The starting design was a nanobody of 122 residues, docked against a KTSC domain-containing protein. The binding effects and structures described here were predicted by computer, and none was measured in a laboratory.

The target sequence was: MSADFNRTLCARTIGTKTDMQPYRNLSGKSGVAAFEIGDDFVKVLFRDNPRVYVYSTPPIAIAKIEQMKGLALVGRGLATFISRNSDVRAGFS

The starting nanobody sequence was: QVQLVESGGGVVQAGGSLRLSCAASGSTSDIIHMAWYRQAPGNVRRLVAAISRRSGSTNYEDSVRGRFTISRDNAENTVSLQMNSLKPEDTAIYYCNVNSLNLGLGGLDESWGQGTQVTVSS

Computed backbone of the complex, before any changes:
């Protein structure tokens, strides 16, 4: 299961899912299913929508992207953070 | 980990209906979404409809909303696409798609069927 597998499947209309990892969902109630962390982004897959949401800097402040990376890795509070921060919520692509 | 078999494609006149079916087998307990995608000649594969395993929430491409209905049967691990009021622009290969968590290896598994051809003639 290497990165070479993705070369022949490129051109998907939404973000690549092969680099995503499960969200631990420590509360048991989060709508986040999986995530991917990059240098300047966090990608989020929600349980109720197959669209991959990309949160990146820019336009989102660096400090908020770094906070999202931490919440994603811990597995708690990511959905709440997105919900409570309108610039994050509105800044996805 | 999940194997998918599509059925129900074929040739139909414009205005007609078809029902696609997709049976999932294997490691089905961690499925998040079941979906249908389509690919017309010379185009990229695009989402048509999806249904959440847990909530049953649905998402549709705008061009099919009101004409296509995605549904699931959790007991048989199947997802179906009822396609009504078919148009020639609906002609495509339709693919079943499943996203599953792989909690043991820490990844996300994506599975695709082989595809079933739908051809809508004038």

Residues were numbered sequentially along each chain, without an antibody numbering scheme. The nanobody gripped two patches. His33 in CDR1 and several CDR2 residues met the target from Leu45 to Pro50, largely through hydrogen bonds, while CDR3 packed against the target's Lys17, Met20, Pro22 and Leu45. Each variant was built on, and compared with, the best design so far, called the template.

The change p.Asp30Asn removed a negative charge from a CDR1 position that had no stable contact with the target. With this change, recognition of the target was predicted to deteriorate. The variant could not be docked with confidence and was set aside. The contacts offered no explanation.

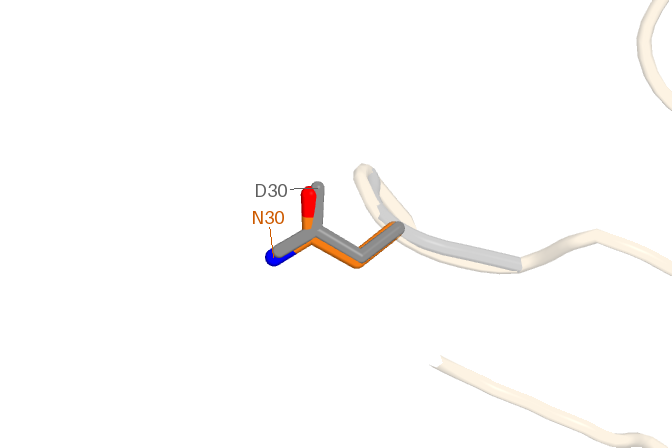
Binder change p.Asp30Asn laid onto the template's pose, with the old side chain gray and the new one orange; target residues, blue in the close-ups, are too distant to be drawn here. Only one of the repeated predictions is pictured each time, with dashes for its possible hydrogen bonds; the discussion ignores those that don't recur across predictions.

In CDR3, p.Leu103Pro replaced a leucine that rested on the target's Pro22. The modelled interface bound worse, and the template was retained. No reliable binding geometry emerged. Proline has less reach than leucine and constrains the backbone, so it may have weakened the packing or bent the loop.

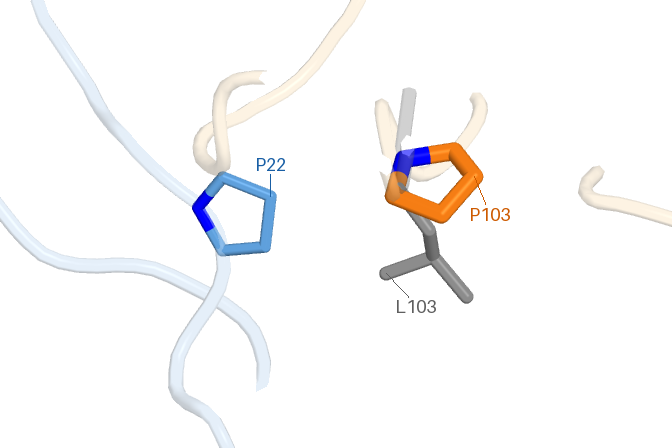
Binder change p.Leu103Pro laid onto the template's pose, beside target Pro22.

The change p.Ser52Asn enlarged a CDR2 serine that hydrogen-bonded to the backbone of the target's Arg47, and both hydrogen-bonded to and packed against Asp48. The model expected binding to fall, and the change was dropped. The variant's placement was uncertain, but asparagine was plausibly too long for bonds formed at the reach of a serine hydroxyl.

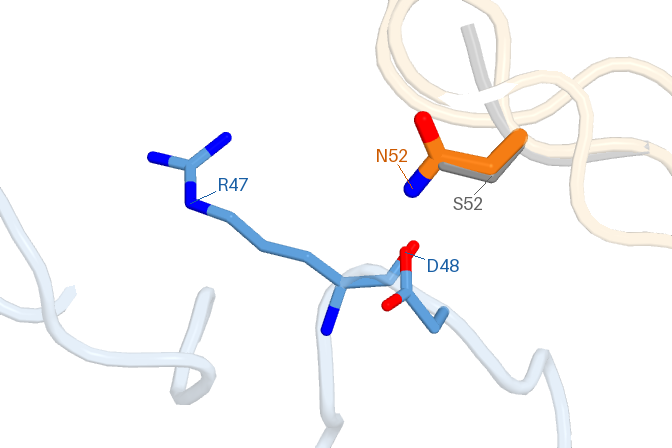
Binder change p.Ser52Asn laid onto the template's pose, with target Arg47 and Asp48.

Leu108 in CDR3 lay against the target's Lys17, Met20 and Leu45, and formed a backbone-to-backbone hydrogen bond with Met20. When p.Leu108Lys was made, predicted recognition deteriorated, so the leucine stayed. The model found no convincing complex. A positive charge probably suited neither the nonpolar Met20 and Leu45 nor the similarly charged Lys17.

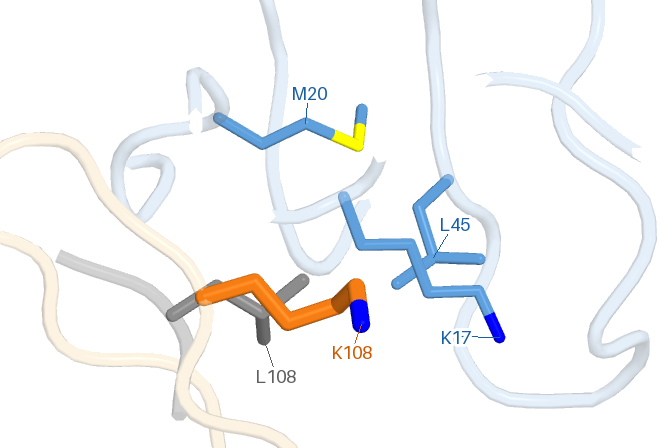
Binder change p.Leu108Lys laid onto the template's pose, with target Lys17, Met20 and Leu45.

The change p.Gly106Leu added a side chain where CDR3 only grazed the target's Met20, Gln21 and Pro22. This variant was computed to bind better and became the template. The nanobody shifted on the target, yet the leucine touched the same residues just as lightly. Its contacts therefore did not explain the gain, although replacing a flexible glycine may have steadied the loop.

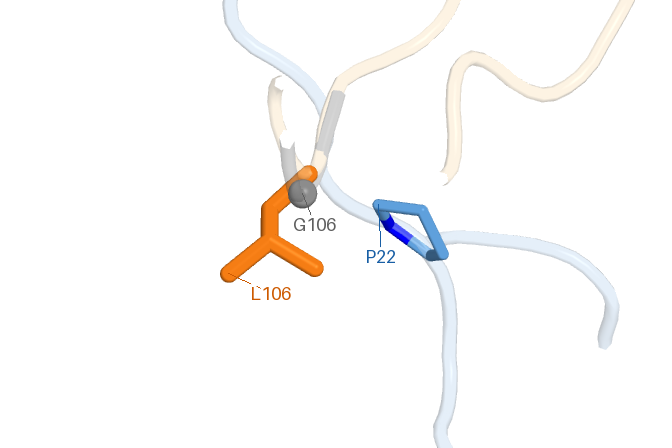
Binder change p.Gly106Leu near target Pro22.

The variant p.Arg54Trp + p.Leu106Pro altered two loops. Arg54 in CDR2 had sat close to the like charge of the target's Arg47, and Leu106 had brushed Met20, Gln21 and Pro22. The model expected binding to fall sharply, and neither change was kept. No dependable pose was obtained. The bulk of tryptophan or the rigidity of proline could have been responsible, but their effects could not be separated.

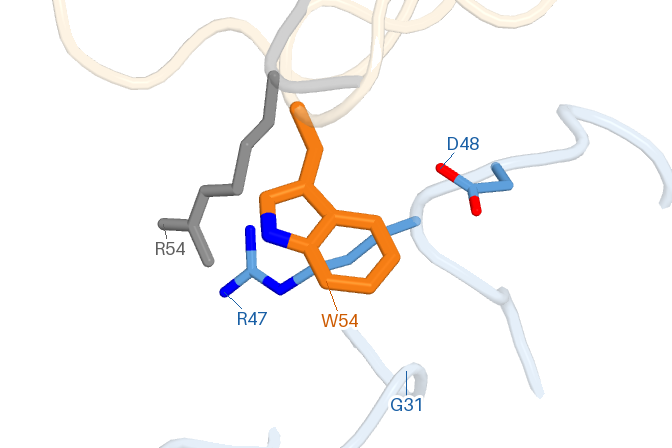
Binder change p.Arg54Trp laid onto the template's pose, with target Gly31, Arg47 and Asp48.

The change p.Leu106Asn put a polar amide in place of the leucine that skimmed the target from Met20 to Pro22. Recognition was predicted to improve, and the variant took over as the template. Asn106 formed a hydrogen bond with the target's Gln21, suggesting that an amide partner suited this glutamine better than a loosely placed hydrocarbon.

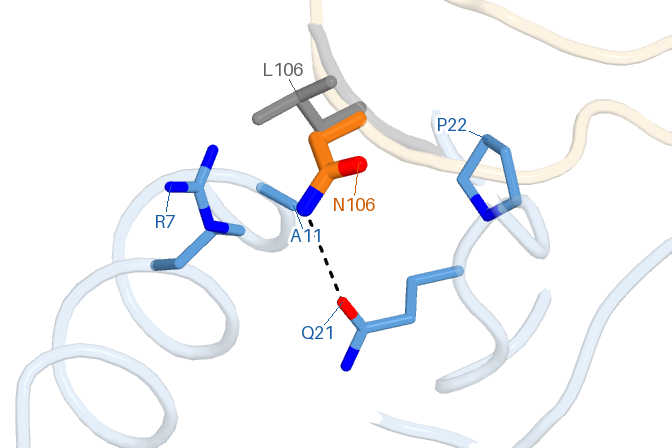
Binder change p.Leu106Asn, with the old binder laid onto the new pose, among target Arg7, Ala11, Gln21 and Pro22.

In CDR1, p.Ile32Glu replaced an isoleucine that in this template packed against the target's Ala33 and Arg47. The modelled interface bound far worse, and the change was discarded. The variant had no well-defined position on the target. Although glutamate could in principle pair with Arg47, losing nonpolar packing and drawing a charge out of water may have cost more.

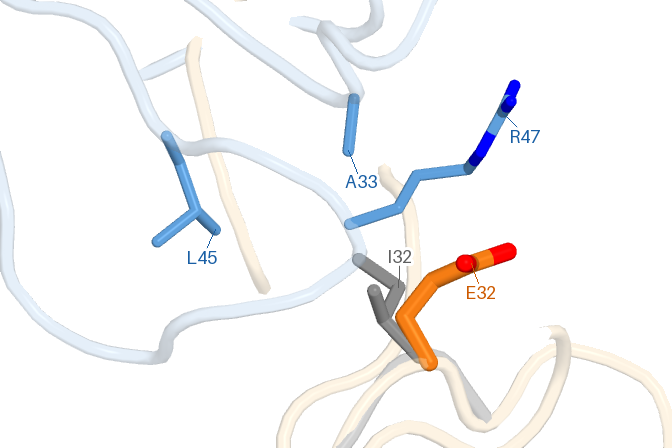
Binder change p.Ile32Glu laid onto the template's pose, with target Ala33, Leu45 and Arg47.

The change p.Arg54Ser shortened and neutralised the CDR2 residue that now pressed against the target's Arg47, one positive charge beside another. The model expected binding to rise, and the serine entered the template. Ser54 made only glancing contact with Arg47 and Asp48, so the benefit probably came from relieving repulsion or crowding.

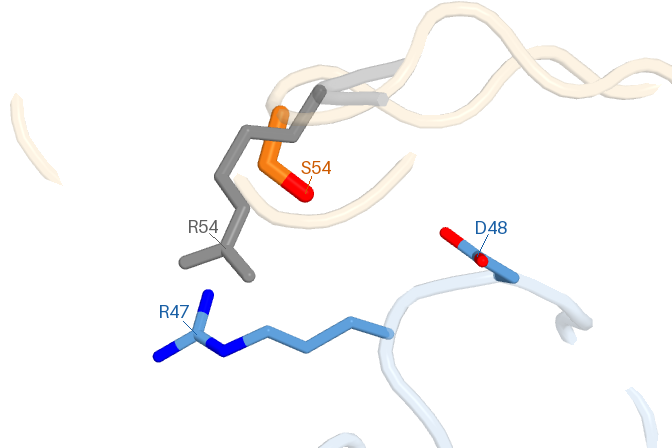
Binder change p.Arg54Ser beside target Arg47 and Asp48.

With p.Leu103Tyr, an aromatic ring replaced the CDR3 leucine lying on the target's Pro22. Predicted recognition improved, and this variant became the template. Tyr103 kept the contact with Pro22, and Asn106 now also packed against Gln21. Elsewhere, the binder's Ile32 left Ala33 and Arg47, and its Asn99 left Lys17. Aromatic rings often stack well on proline, which may have outweighed those losses.

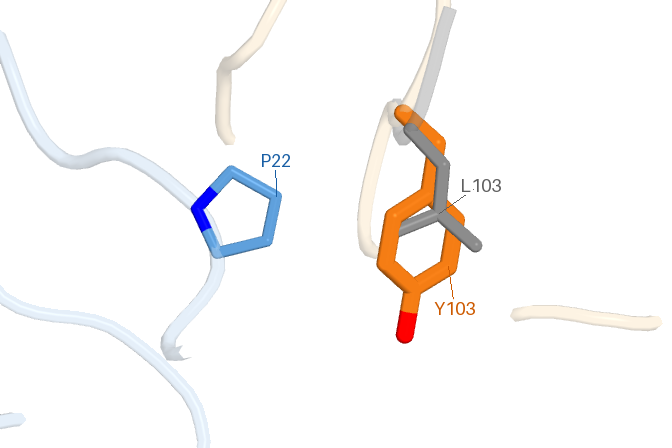
Binder change p.Leu103Tyr beside target Pro22.

The change p.Ser54Asp introduced a negative charge where the serine lightly touched the target's Arg47 and Asp48. The variant was computed to bind far worse, so Ser54 remained. Asp54 did form a salt bridge with Arg47, and that contact could not account for the decline. Repulsion from the neighbouring Asp48 was one possible cause: since serine also surpassed arginine, this pair of opposite target charges seemed to favor a small, neutral partner.

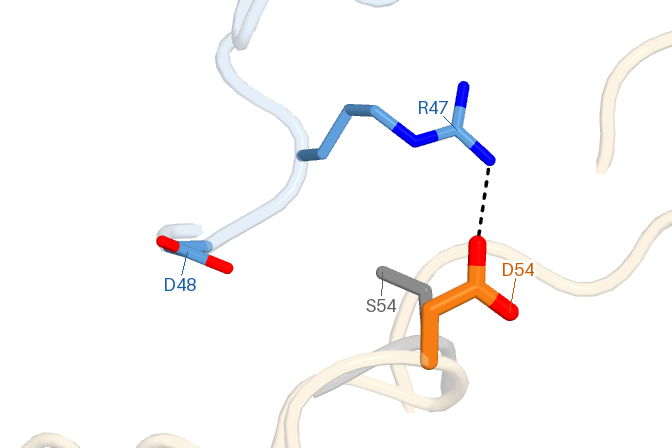
Binder change p.Ser54Asp beside target Arg47 and Asp48.

Leu101 in CDR3 also packed against the target's Pro22, and p.Leu101Trp greatly enlarged it. The model expected binding to fall steeply, and the template stood. Trp101 reached both Gln21 and Pro22, but the nanobody moved. Its Ala35 and Tyr37 met the target's Pro50, and Ser57 gained a hydrogen bond to Asp48, whereas His33 stopped packing on Asn49 and Ser52 lost its hydrogen bonds to Arg47 and Asp48. The large ring appeared to have pushed CDR2 out of register.

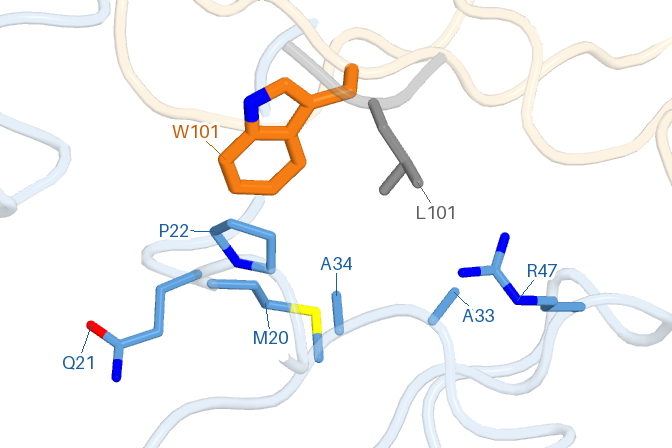
Binder change p.Leu101Trp, with target residues including Met20, Gln21, Pro22 and Arg47.

The change p.Ser52Asn was then applied to the current template, in which the serine still hydrogen-bonded to the target's Asp48 and to the backbone of Arg47. Recognition was predicted to deteriorate severely, and the change was again rejected. As before, no trustworthy complex was found, strengthening the inference that this site needed the short reach of serine.

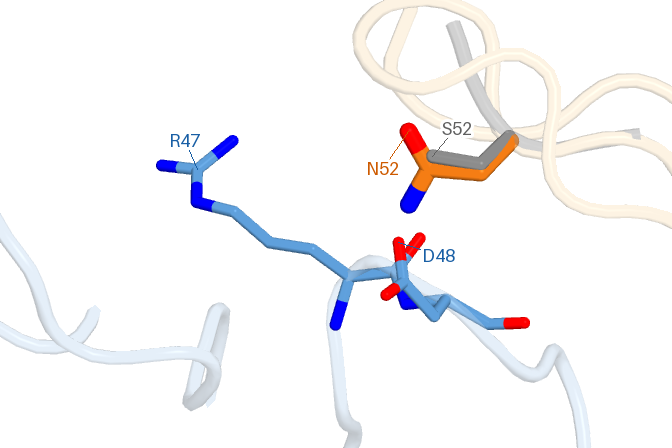
Binder change p.Ser52Asn laid onto the current template's pose, with target Arg47 and Asp48.

The change p.Leu101Ile kept the size of the leucine on the target's Pro22 but moved its branch point toward the backbone. The modelled interface bound far worse, and leucine was retained. Ile101 still touched Pro22, and the binder's Leu108 gained contact with Ala34, but Tyr103 came off Pro22 and Asn106 lost both its hydrogen bond and its packing with Gln21. Together with the tryptophan result, this suggested that the shape of Leu101 helped to position other contact residues.

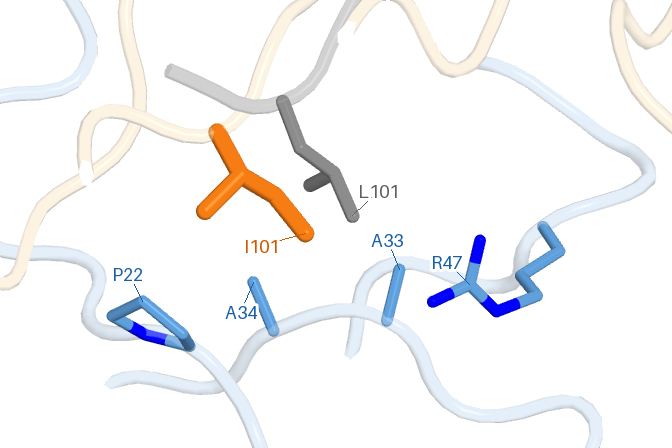
Binder change p.Leu101Ile, with target Pro22, Ala33, Ala34 and Arg47.

In this template, Glu110 of CDR3 lay against the target's Lys17 and formed a salt bridge with it. For p.Glu110Pro, the model expected binding to fall sharply, and the change was not adopted. The variant could not be placed reliably. Proline removed both the negative charge and a backbone hydrogen-bond donor, and either loss might have mattered.

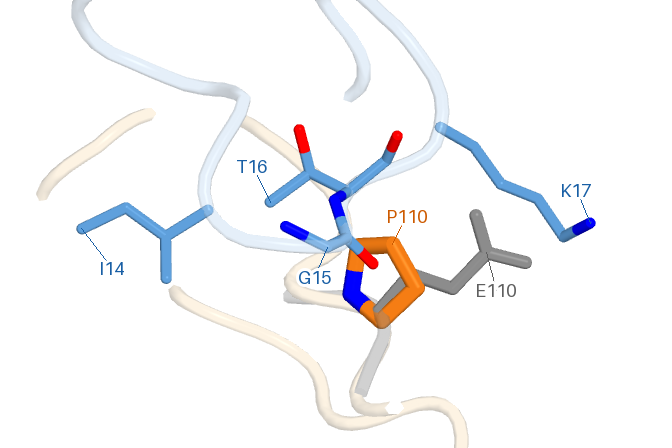
Binder change p.Glu110Pro laid onto the template's pose, with target Ile14, Gly15, Thr16 and Lys17.

The variant p.Asp30Asn + p.Leu105Arg changed a CDR1 residue and a CDR3 residue, neither of which had lasting contact with the target. Recognition was predicted to improve, and both changes were carried forward. Asn30 remained clear of the target and Arg105 just reached Thr18, so the contacts explained little. Neither change could be credited individually, since p.Asp30Asn had been tested alone only on the starting design, where it fared worse, and p.Leu105Arg never had.

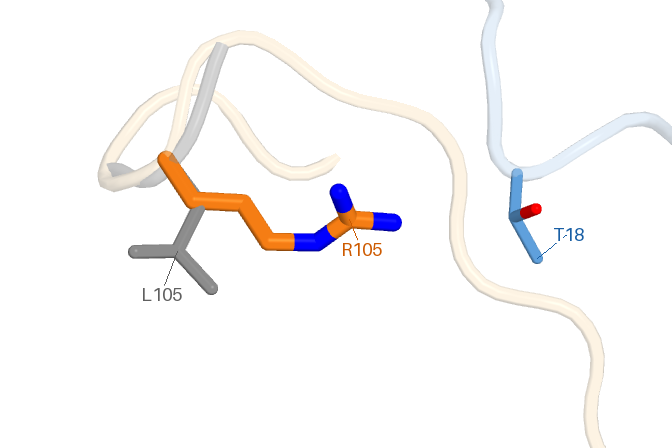
Binder change p.Leu105Arg near target Thr18.

This variant was the best overall. It differed from the start by p.Asp30Asn + p.Arg54Ser + p.Leu103Tyr + p.Leu105Arg + p.Gly106Asn, and was predicted to bind far better, with a confidently modelled interface.

Its sequence was: QVQLVESGGGVVQAGGSLRLSCAASGSTSNIIHMAWYRQAPGNVRRLVAAISRSSGSTNYEDSVRGRFTISRDNAENTVSLQMNSLKPEDTAIYYCNVNSLNYGRNGLDESWGQGTQVTVSS

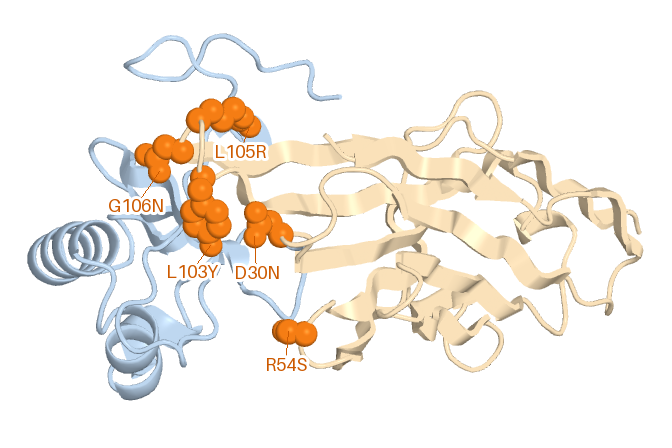
The whole final complex, with the target pale blue, the binder pale orange and the side chains that differ from the start as orange spheres.

Taken together, the predictions favored a binder with short polar side chains against the target's Arg47 to Pro50 loop. Ser52 was sensitive to enlargement, and Ser55 and Asn59 also hydrogen-bonded to Asp48. Nearby, the binder's His33 bonded to the backbone of Phe46, Arg47 and Asn49, and its Leu47 and Ala50 covered Pro50, although these supporting positions were never varied. Position 54 did best when small and uncharged. In CDR3, the predictions favored leucine at 101 and tyrosine at 103 against the target's Pro22, asparagine at 106 to pair with Gln21, and leucine at 108 against Lys17, Met20 and Leu45. They argued against glutamate at 32, lysine at 108, a bulkier or differently branched residue at 101, and proline at the CDR3 positions tested. New contacts, even a salt bridge, did not by themselves make a better design, and the predictions favored keeping both patches of the target engaged together.